A tryptophan sits on a loop within the binding site of our target, a DUF600 family protein from Sphingorhabdus. The binder facing it has 74 residues. All structures and binding effects here are computed estimates that only experiments could confirm.

Target: MATEEMGKLLNQIGQLVAKTLGKVPDDVFVFIQAADQMSGGAIFENLPEQVIYHDFGHDVHDTILELWDAAPADKKWSMLLYDIKDGRFDVEFIYTDDLEDEWDSLDYRQDALRARYGDKPVIYPPMYDGDWHEITENDLSGDANPAT

Starting binder: MNEYVSEDGTYTAQVVRDGDEILLRVTDEDGETLYERPLSVPDDFDPDDPDLPLRFQIEEVDGELQVEVFYVRR

The two are predicted to dock like this:
Amino acid sequence: MATEEMGKLLNQIGQLVAKTLGKVPDDVFVFIQAADQMSGGAIFENLPEQVIYHDFGHDVHDTILELWDAAPADKKWSMLLYDIKDGRFDVEFIYTDDLEDEWDSLDYRQDALRARYGDKPVIYPPMYDGDWHEITENDLSGDANPAT
Amino acid sequence: MNEYVSEDGTYTAQVVRDGDEILLRVTDEDGETLYERPLSVPDDFDPDDPDLPLRFQIEEVDGELQVEVFYVRR
């Protein structure tokens, strides 16, 4: 259960996601990973034909660290599934004590994406086609194509 | 070190400054840049700091390169 302080930080995360996207988020999944002094994750924006990956802003990372610090010592979480839909957010904490020894956050993220969006393509930043001088600001990609 | 090498040694992630931007740069084994993307960092971020507050995990998933960025507070 979230405390009052954690509830404020969860609201703040939603506001900072809006800032990151430059719009009021709707139908957005935020995958969050945290540990002592560490924050990671991504924003997934669901569109009719594709899901768009966005990096966190540093202010999102800072707020996640505050949220993690606010959790009770015996109820620390490792991952947080944060959904924004219809003007509301919903959260599911994945607690560290419930995880298997060899867990992998990428497995959890991919399972969460599949559960929400099925086989809908997820679009990551565009990859340079070997010429970095012509990239656009927001078209950077993690999509390597070594076979071509 | 300011570099992270993927588990199989194929890719290297590093943080570089390009004018007013801080970029994640990923290179292959030959040192050729595969891509760069902007990172949002604090105003006082120094990419030349030997103790960067960033960590990376590089994975290939379904033929796509996934580079995860973690912020590590000191």

The binder's fifth strand runs along a target strand, with Phe70 against target Gln33, Met38, Ser39 and Gly40. Each step mutates the best design so far and is compared with it.

Do Thr33 to Trp, Tyr71 to Asn and Arg73 to Leu leave affinity intact? No, predicted affinity drops sharply, and no reliable pose emerges. Thr33 has no steady partner, but Tyr71 and Arg73 form backbone hydrogen bonds with target Ser39 and Gln37. Tyr71 also leans on target His61 and Leu65, while Arg73 makes a salt bridge to target Asp69. Leucine cannot supply that charge, though any of the mutations could be responsible.

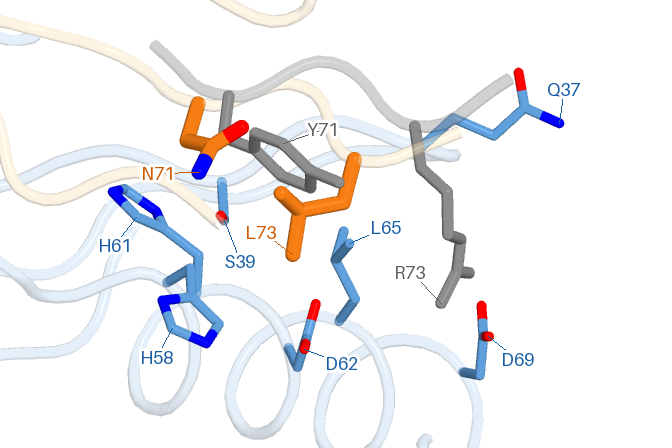
Tyr71 to Asn and Arg73 to Leu near target Ser39, His61 and Asp69, with old side chains gray, new ones orange and target residues blue. In every panel, a dashed line is a polar contact in that particular model; a bond that most other predictions lack is treated as absent in the text.

Suppose we change Arg37 to Lys and Arg73 to Tyr: what happens to binding? Predicted binding falls steeply, again without a dependable pose. On the third strand, Arg37 pairs with target Asp55, and lysine keeps its charge. Tyrosine offers none to target Asp69, which makes position 73 the likelier culprit.

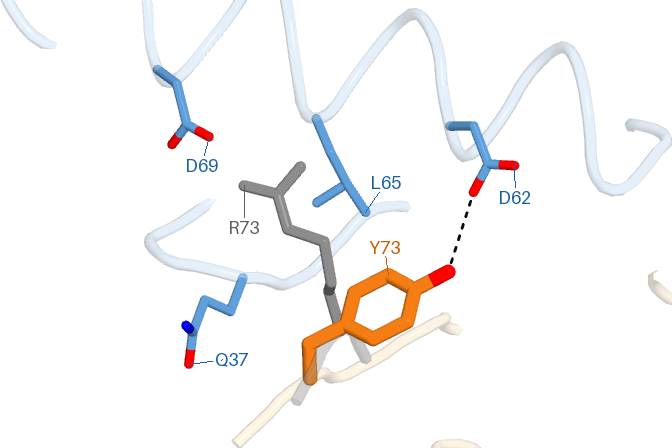
Arg73 to Tyr beside target Gln37, Leu65 and Asp69.

Would Leu34 to Trp, Arg37 to Tyr and Gln66 to Tyr strengthen the grip? No, the modelled grip weakens and the pose is uncertain. Leu34 only grazes target Met127, but Arg37 has its salt bridge, and Gln66 hydrogen-bonds to target Arg109. Replacing these polar side chains with rings may be the cost.

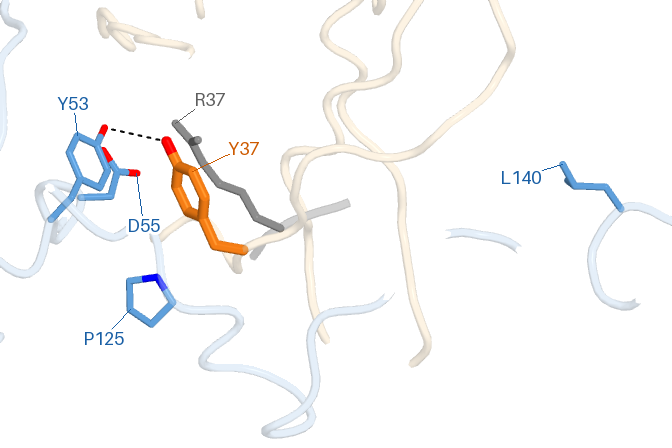
Arg37 to Tyr near target Tyr53, Asp55 and Pro125.

Is binding better after Leu65 to Tyr? Not better; the prediction is about unchanged. This fifth-strand leucine has no steady partner, and tyrosine merely brushes target Met127, although the pose shifts. We keep the starting design.

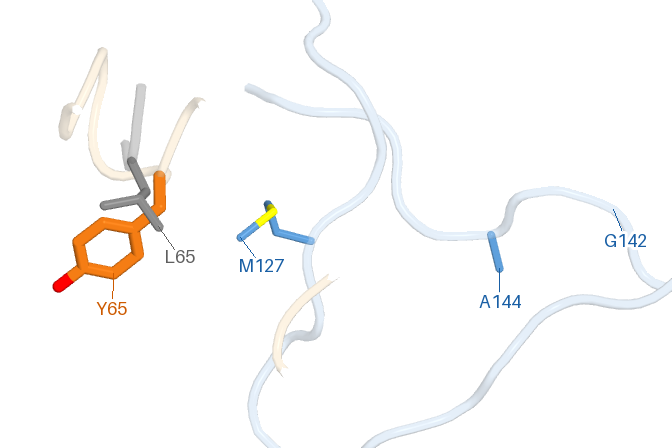
Leu65 to Tyr near target Met127.

Is there any binding penalty from Glu68 to Met? None; it brings a large predicted bonus and becomes the best design so far. Glu68, on the fifth strand, forms a salt bridge with target Arg109, whereas methionine packs against target Leu106. The pose shifts, bringing binder Val61 onto target Gln110 and taking binder Tyr71 off target Leu65. Burying a charge means stripping away its water, so a flexible hydrophobic side chain probably suits this spot better.

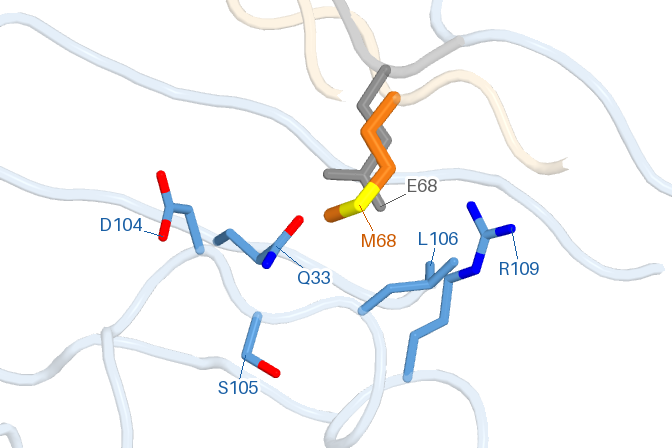
Glu68 to Met beside target Leu106 and Arg109.

Does affinity survive Glu21 to Val, Glu36 to Asp and Gln66 to Arg? Not fully; computed affinity drops. Val21 grazes target Tyr128, and Asp36 gains a backbone hydrogen bond to it. But Arg66 loses glutamine's hydrogen bond to target Arg109 and its packing on target Tyr124. In the shifted pose, binder Arg37 also lets go of target Tyr53 and Asp55. These losses may outweigh the gains.

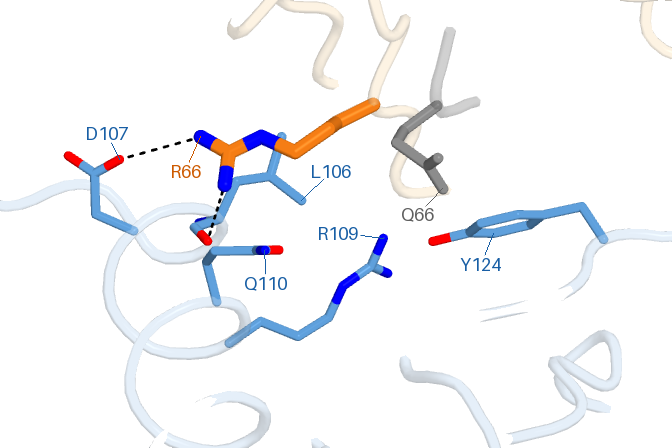
Gln66 to Arg among target Leu106, Arg109 and Tyr124.

What happens to binding with Leu34 to Val, Tyr35 to Glu and Glu59 to Arg? Predicted binding increases, and all three carry forward. On the fourth strand, Arg59 still packs against target Leu106 and adds salt bridges to target Asp104 and Asp107, a plausible source of the gain. Positions 34 and 35 give up target Tyr128, while binder Asp18, Leu23 and Glu36 form new contacts with it.

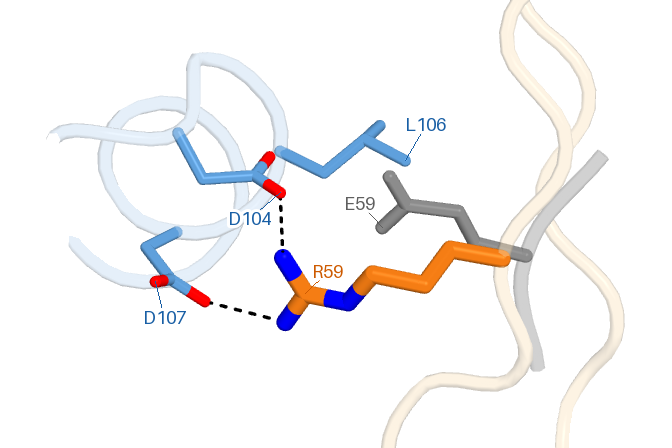
Glu59 to Arg near target Asp104, Leu106 and Asp107.

Would Leu23 to Tyr, Ser40 to Asp and Tyr71 to Asn tighten the hold? No, the predicted hold is far weaker. Position 23 loses its packing on target Tyr128. Asp40, in a loop, still hydrogen-bonds to target His58 but brings a negative charge close to target Asp59. Asn71 keeps tyrosine's contacts with target Ser39 and His61, so the contacts point more toward the other two mutations.

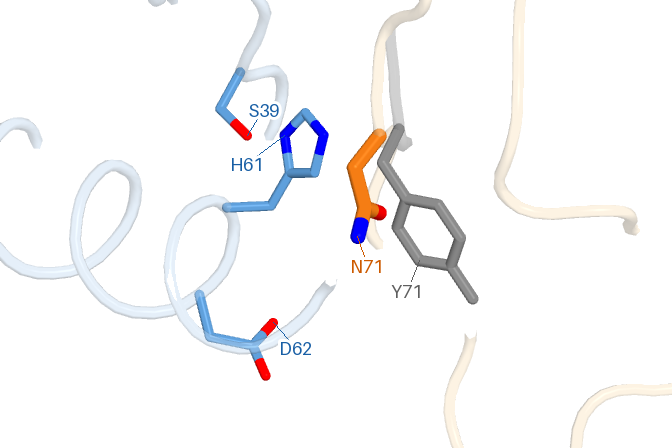
Tyr71 to Asn beside target Ser39 and His61.

Is binding better after Thr33 to Ile and Val72 to Ile, or not? Better, the prediction says, and both are kept. Ile33 rests on target Met127, which threonine only skims, and Ile72 lies against target Met38, as valine does. Binder Met68 also gains contact with target Gly41 and Ser105. More hydrophobic surface against methionines could help, but this step cannot divide the credit.

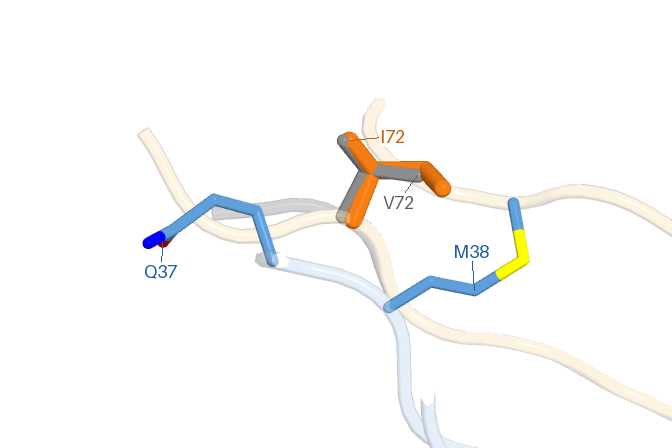
Val72 to Ile beside target Gln37 and Met38.

Do Met1 to Pro, Arg59 to Glu and Glu64 to Gln carry a penalty? Yes, a predicted penalty. Position 1 stays clear of the target, and Gln64 settles on target Tyr124, which glutamate only grazes. Glu59 gives up the salt bridge to target Asp107 and sits near target Asp104. Repulsion there is a reasonable suspect, though not an isolated one.

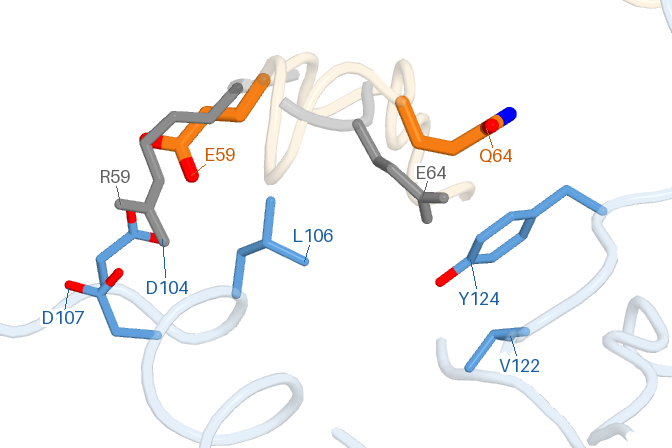
Arg59 to Glu and Glu64 to Gln near target Asp104, Asp107 and Tyr124.

Is affinity intact after Tyr4 to Phe, Ile33 to Thr and Glu64 to Gln? No, modelled affinity drops. Position 4 has no steady contact either way, and position 64 still just brushes target Val122 and Tyr124. Thr33 loses target Met127, while binder Asp18, Glu21 and Leu23 lose contacts with target Tyr128, suggesting a looser hold on that loop.

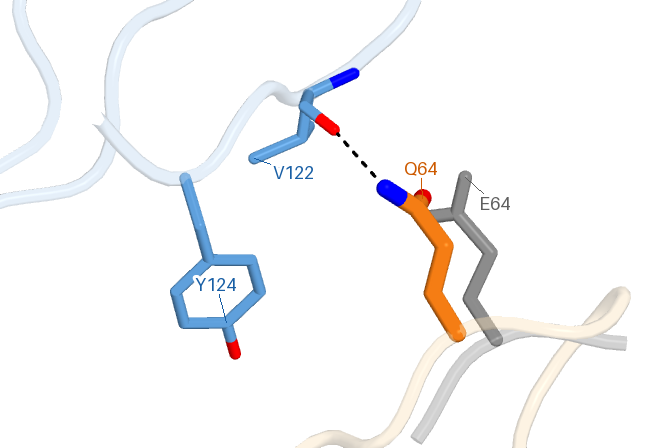
Glu64 to Gln near target Val122 and Tyr124.

What happens with Glu64 to Gln alone? Predicted binding decreases. Gln64 packs against target Tyr124, yet binder Asp18 and Glu21 lose contacts with target Tyr128, and binder Met68 leaves target Gly41. The local contacts do not explain the decline, but this mutation may account for part of the previous two results.

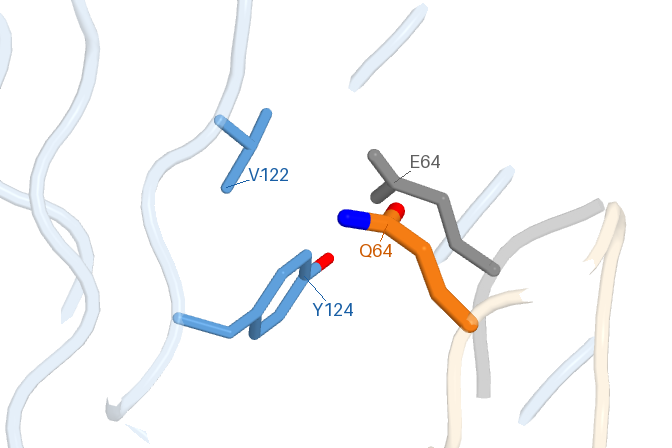
Glu64 to Gln beside target Val122 and Tyr124.

Would Thr10 to Arg, Ile33 to Thr and Glu64 to Gln strengthen the grip? No, the computed grip weakens greatly. Position 10 makes no steady contact, Thr33 stays on target Met127, and Gln64 meets target Tyr124. Binder Met68 loses target Gly41 and Ser105, but the contacts leave the size of the drop unexplained.

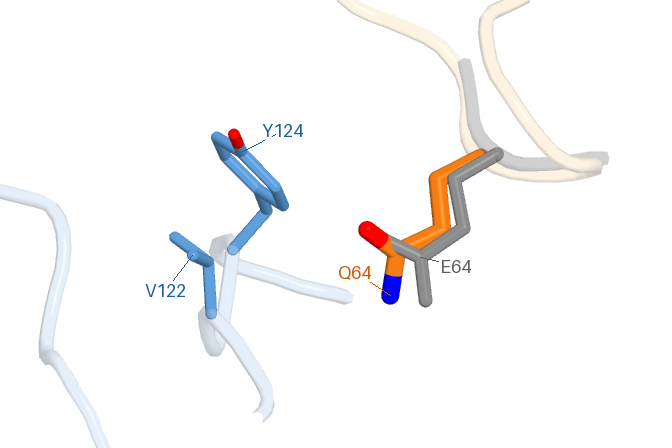
Glu64 to Gln with target Val122 and Tyr124.

Is binding better after Val34 to Met? Not better; it is predicted to stay about level, so valine remains. Both side chains only skim target Met127 from the third strand, which probably leaves little to gain from extra length.

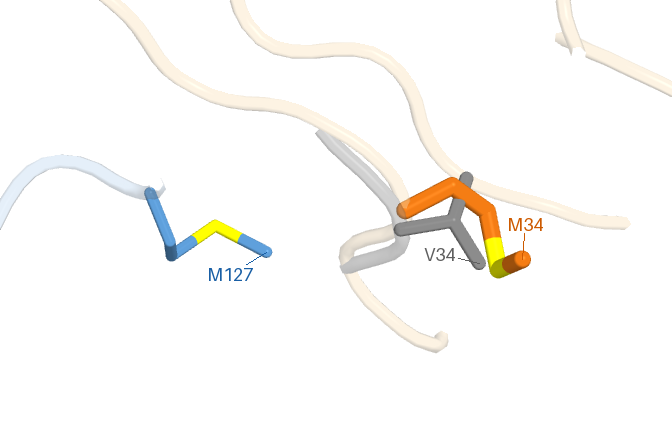
Val34 to Met near target Met127.

Is there a penalty from Glu36 to Gln, Tyr71 to Pro and Arg73 to Tyr? Yes, a heavy predicted one, with no trustworthy pose. Glu36 holds target Tyr128 through its backbone, as glutamine could in principle. Proline, however, lacks the backbone NH used in strand pairing, threatening the link to target Ser39, and Tyr73 cannot form the salt bridge to target Asp69. Either could unseat the strand.

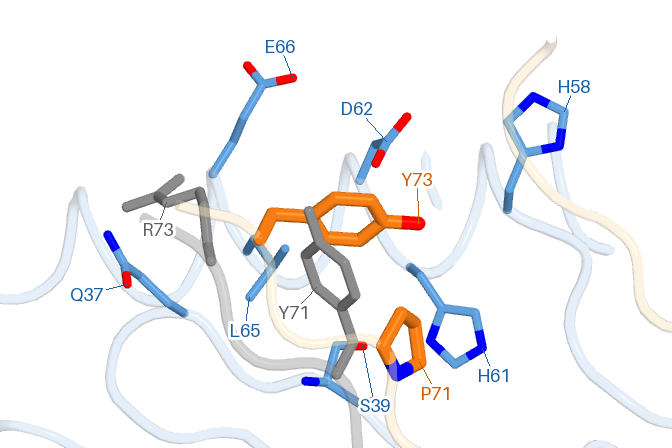
Tyr71 to Pro and Arg73 to Tyr near target Gln37, Ser39, His61 and Leu65.

Do Met1 to Pro and Ile33 to Thr leave affinity intact? Yes, predicted affinity is roughly intact, and the best design so far stands. Position 1 remains away from the target, and Thr33 rests on target Met127 as isoleucine does. This hints that Val72 to Ile matters more in their earlier joint gain.

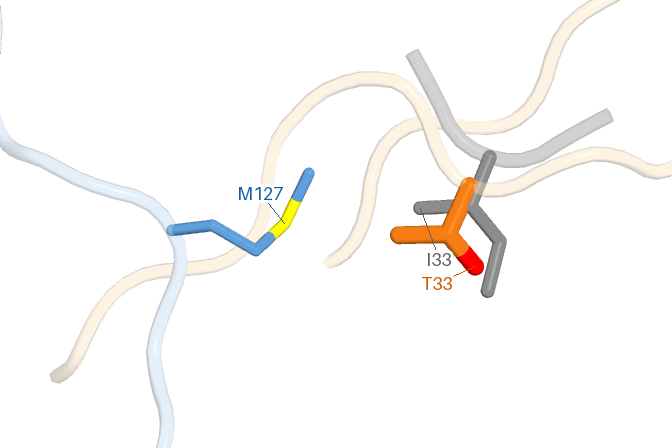
Ile33 to Thr beside target Met127.

The best design overall carries Thr33 to Ile, Leu34 to Val, Tyr35 to Glu, Glu59 to Arg, Glu68 to Met and Val72 to Ile. It is predicted to bind far better than the start, with a confidently modelled interface.

Final binder: MNEYVSEDGTYTAQVVRDGDEILLRVTDEDGEIVEERPLSVPDDFDPDDPDLPLRFQIREVDGELQVMVFYIRR

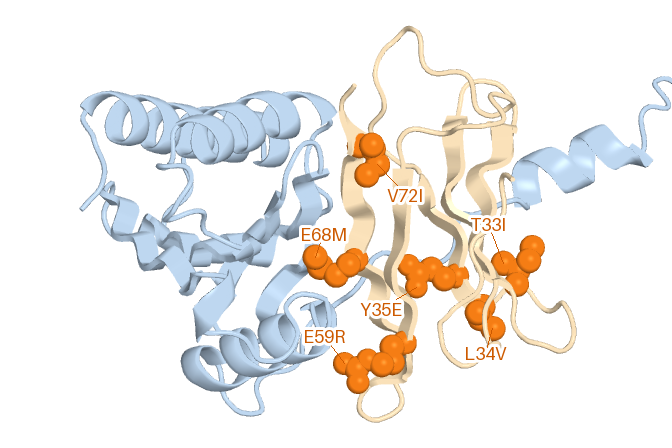
The final complex, with the target pale blue, the binder pale orange and side chains that differ from the start as orange spheres.

For this target, the predictions favor a binder strand paired with target Gln37 and Ser39. Along it, the clearest preference is for hydrophobic Met68, which lies against target Phe31, Gly41, Ser105, Leu106 and Arg109. Aromatic Phe70 reaches the site's tryptophan, target Trp103, while Tyr71 meets target His61 and Ile72 covers target Met38.

Around that strand, the predictions favor positive charges facing the target's aspartates: Arg37 at Asp55, Arg59 at Asp107 and Arg73 at Asp69. They also favor neutral, polar Gln66 by target Arg109 and Tyr124, Ser40 by target His58, Leu23 against target Tyr128, and glutamate over glutamine at binder position 64. Binder positions 33 and 34 appear more forgiving.

The choices to avoid, mostly inferred from combined mutations, are acidic side chains at binder positions 40, 59 and 68, proline at 71, and giving up the positive charge at 73.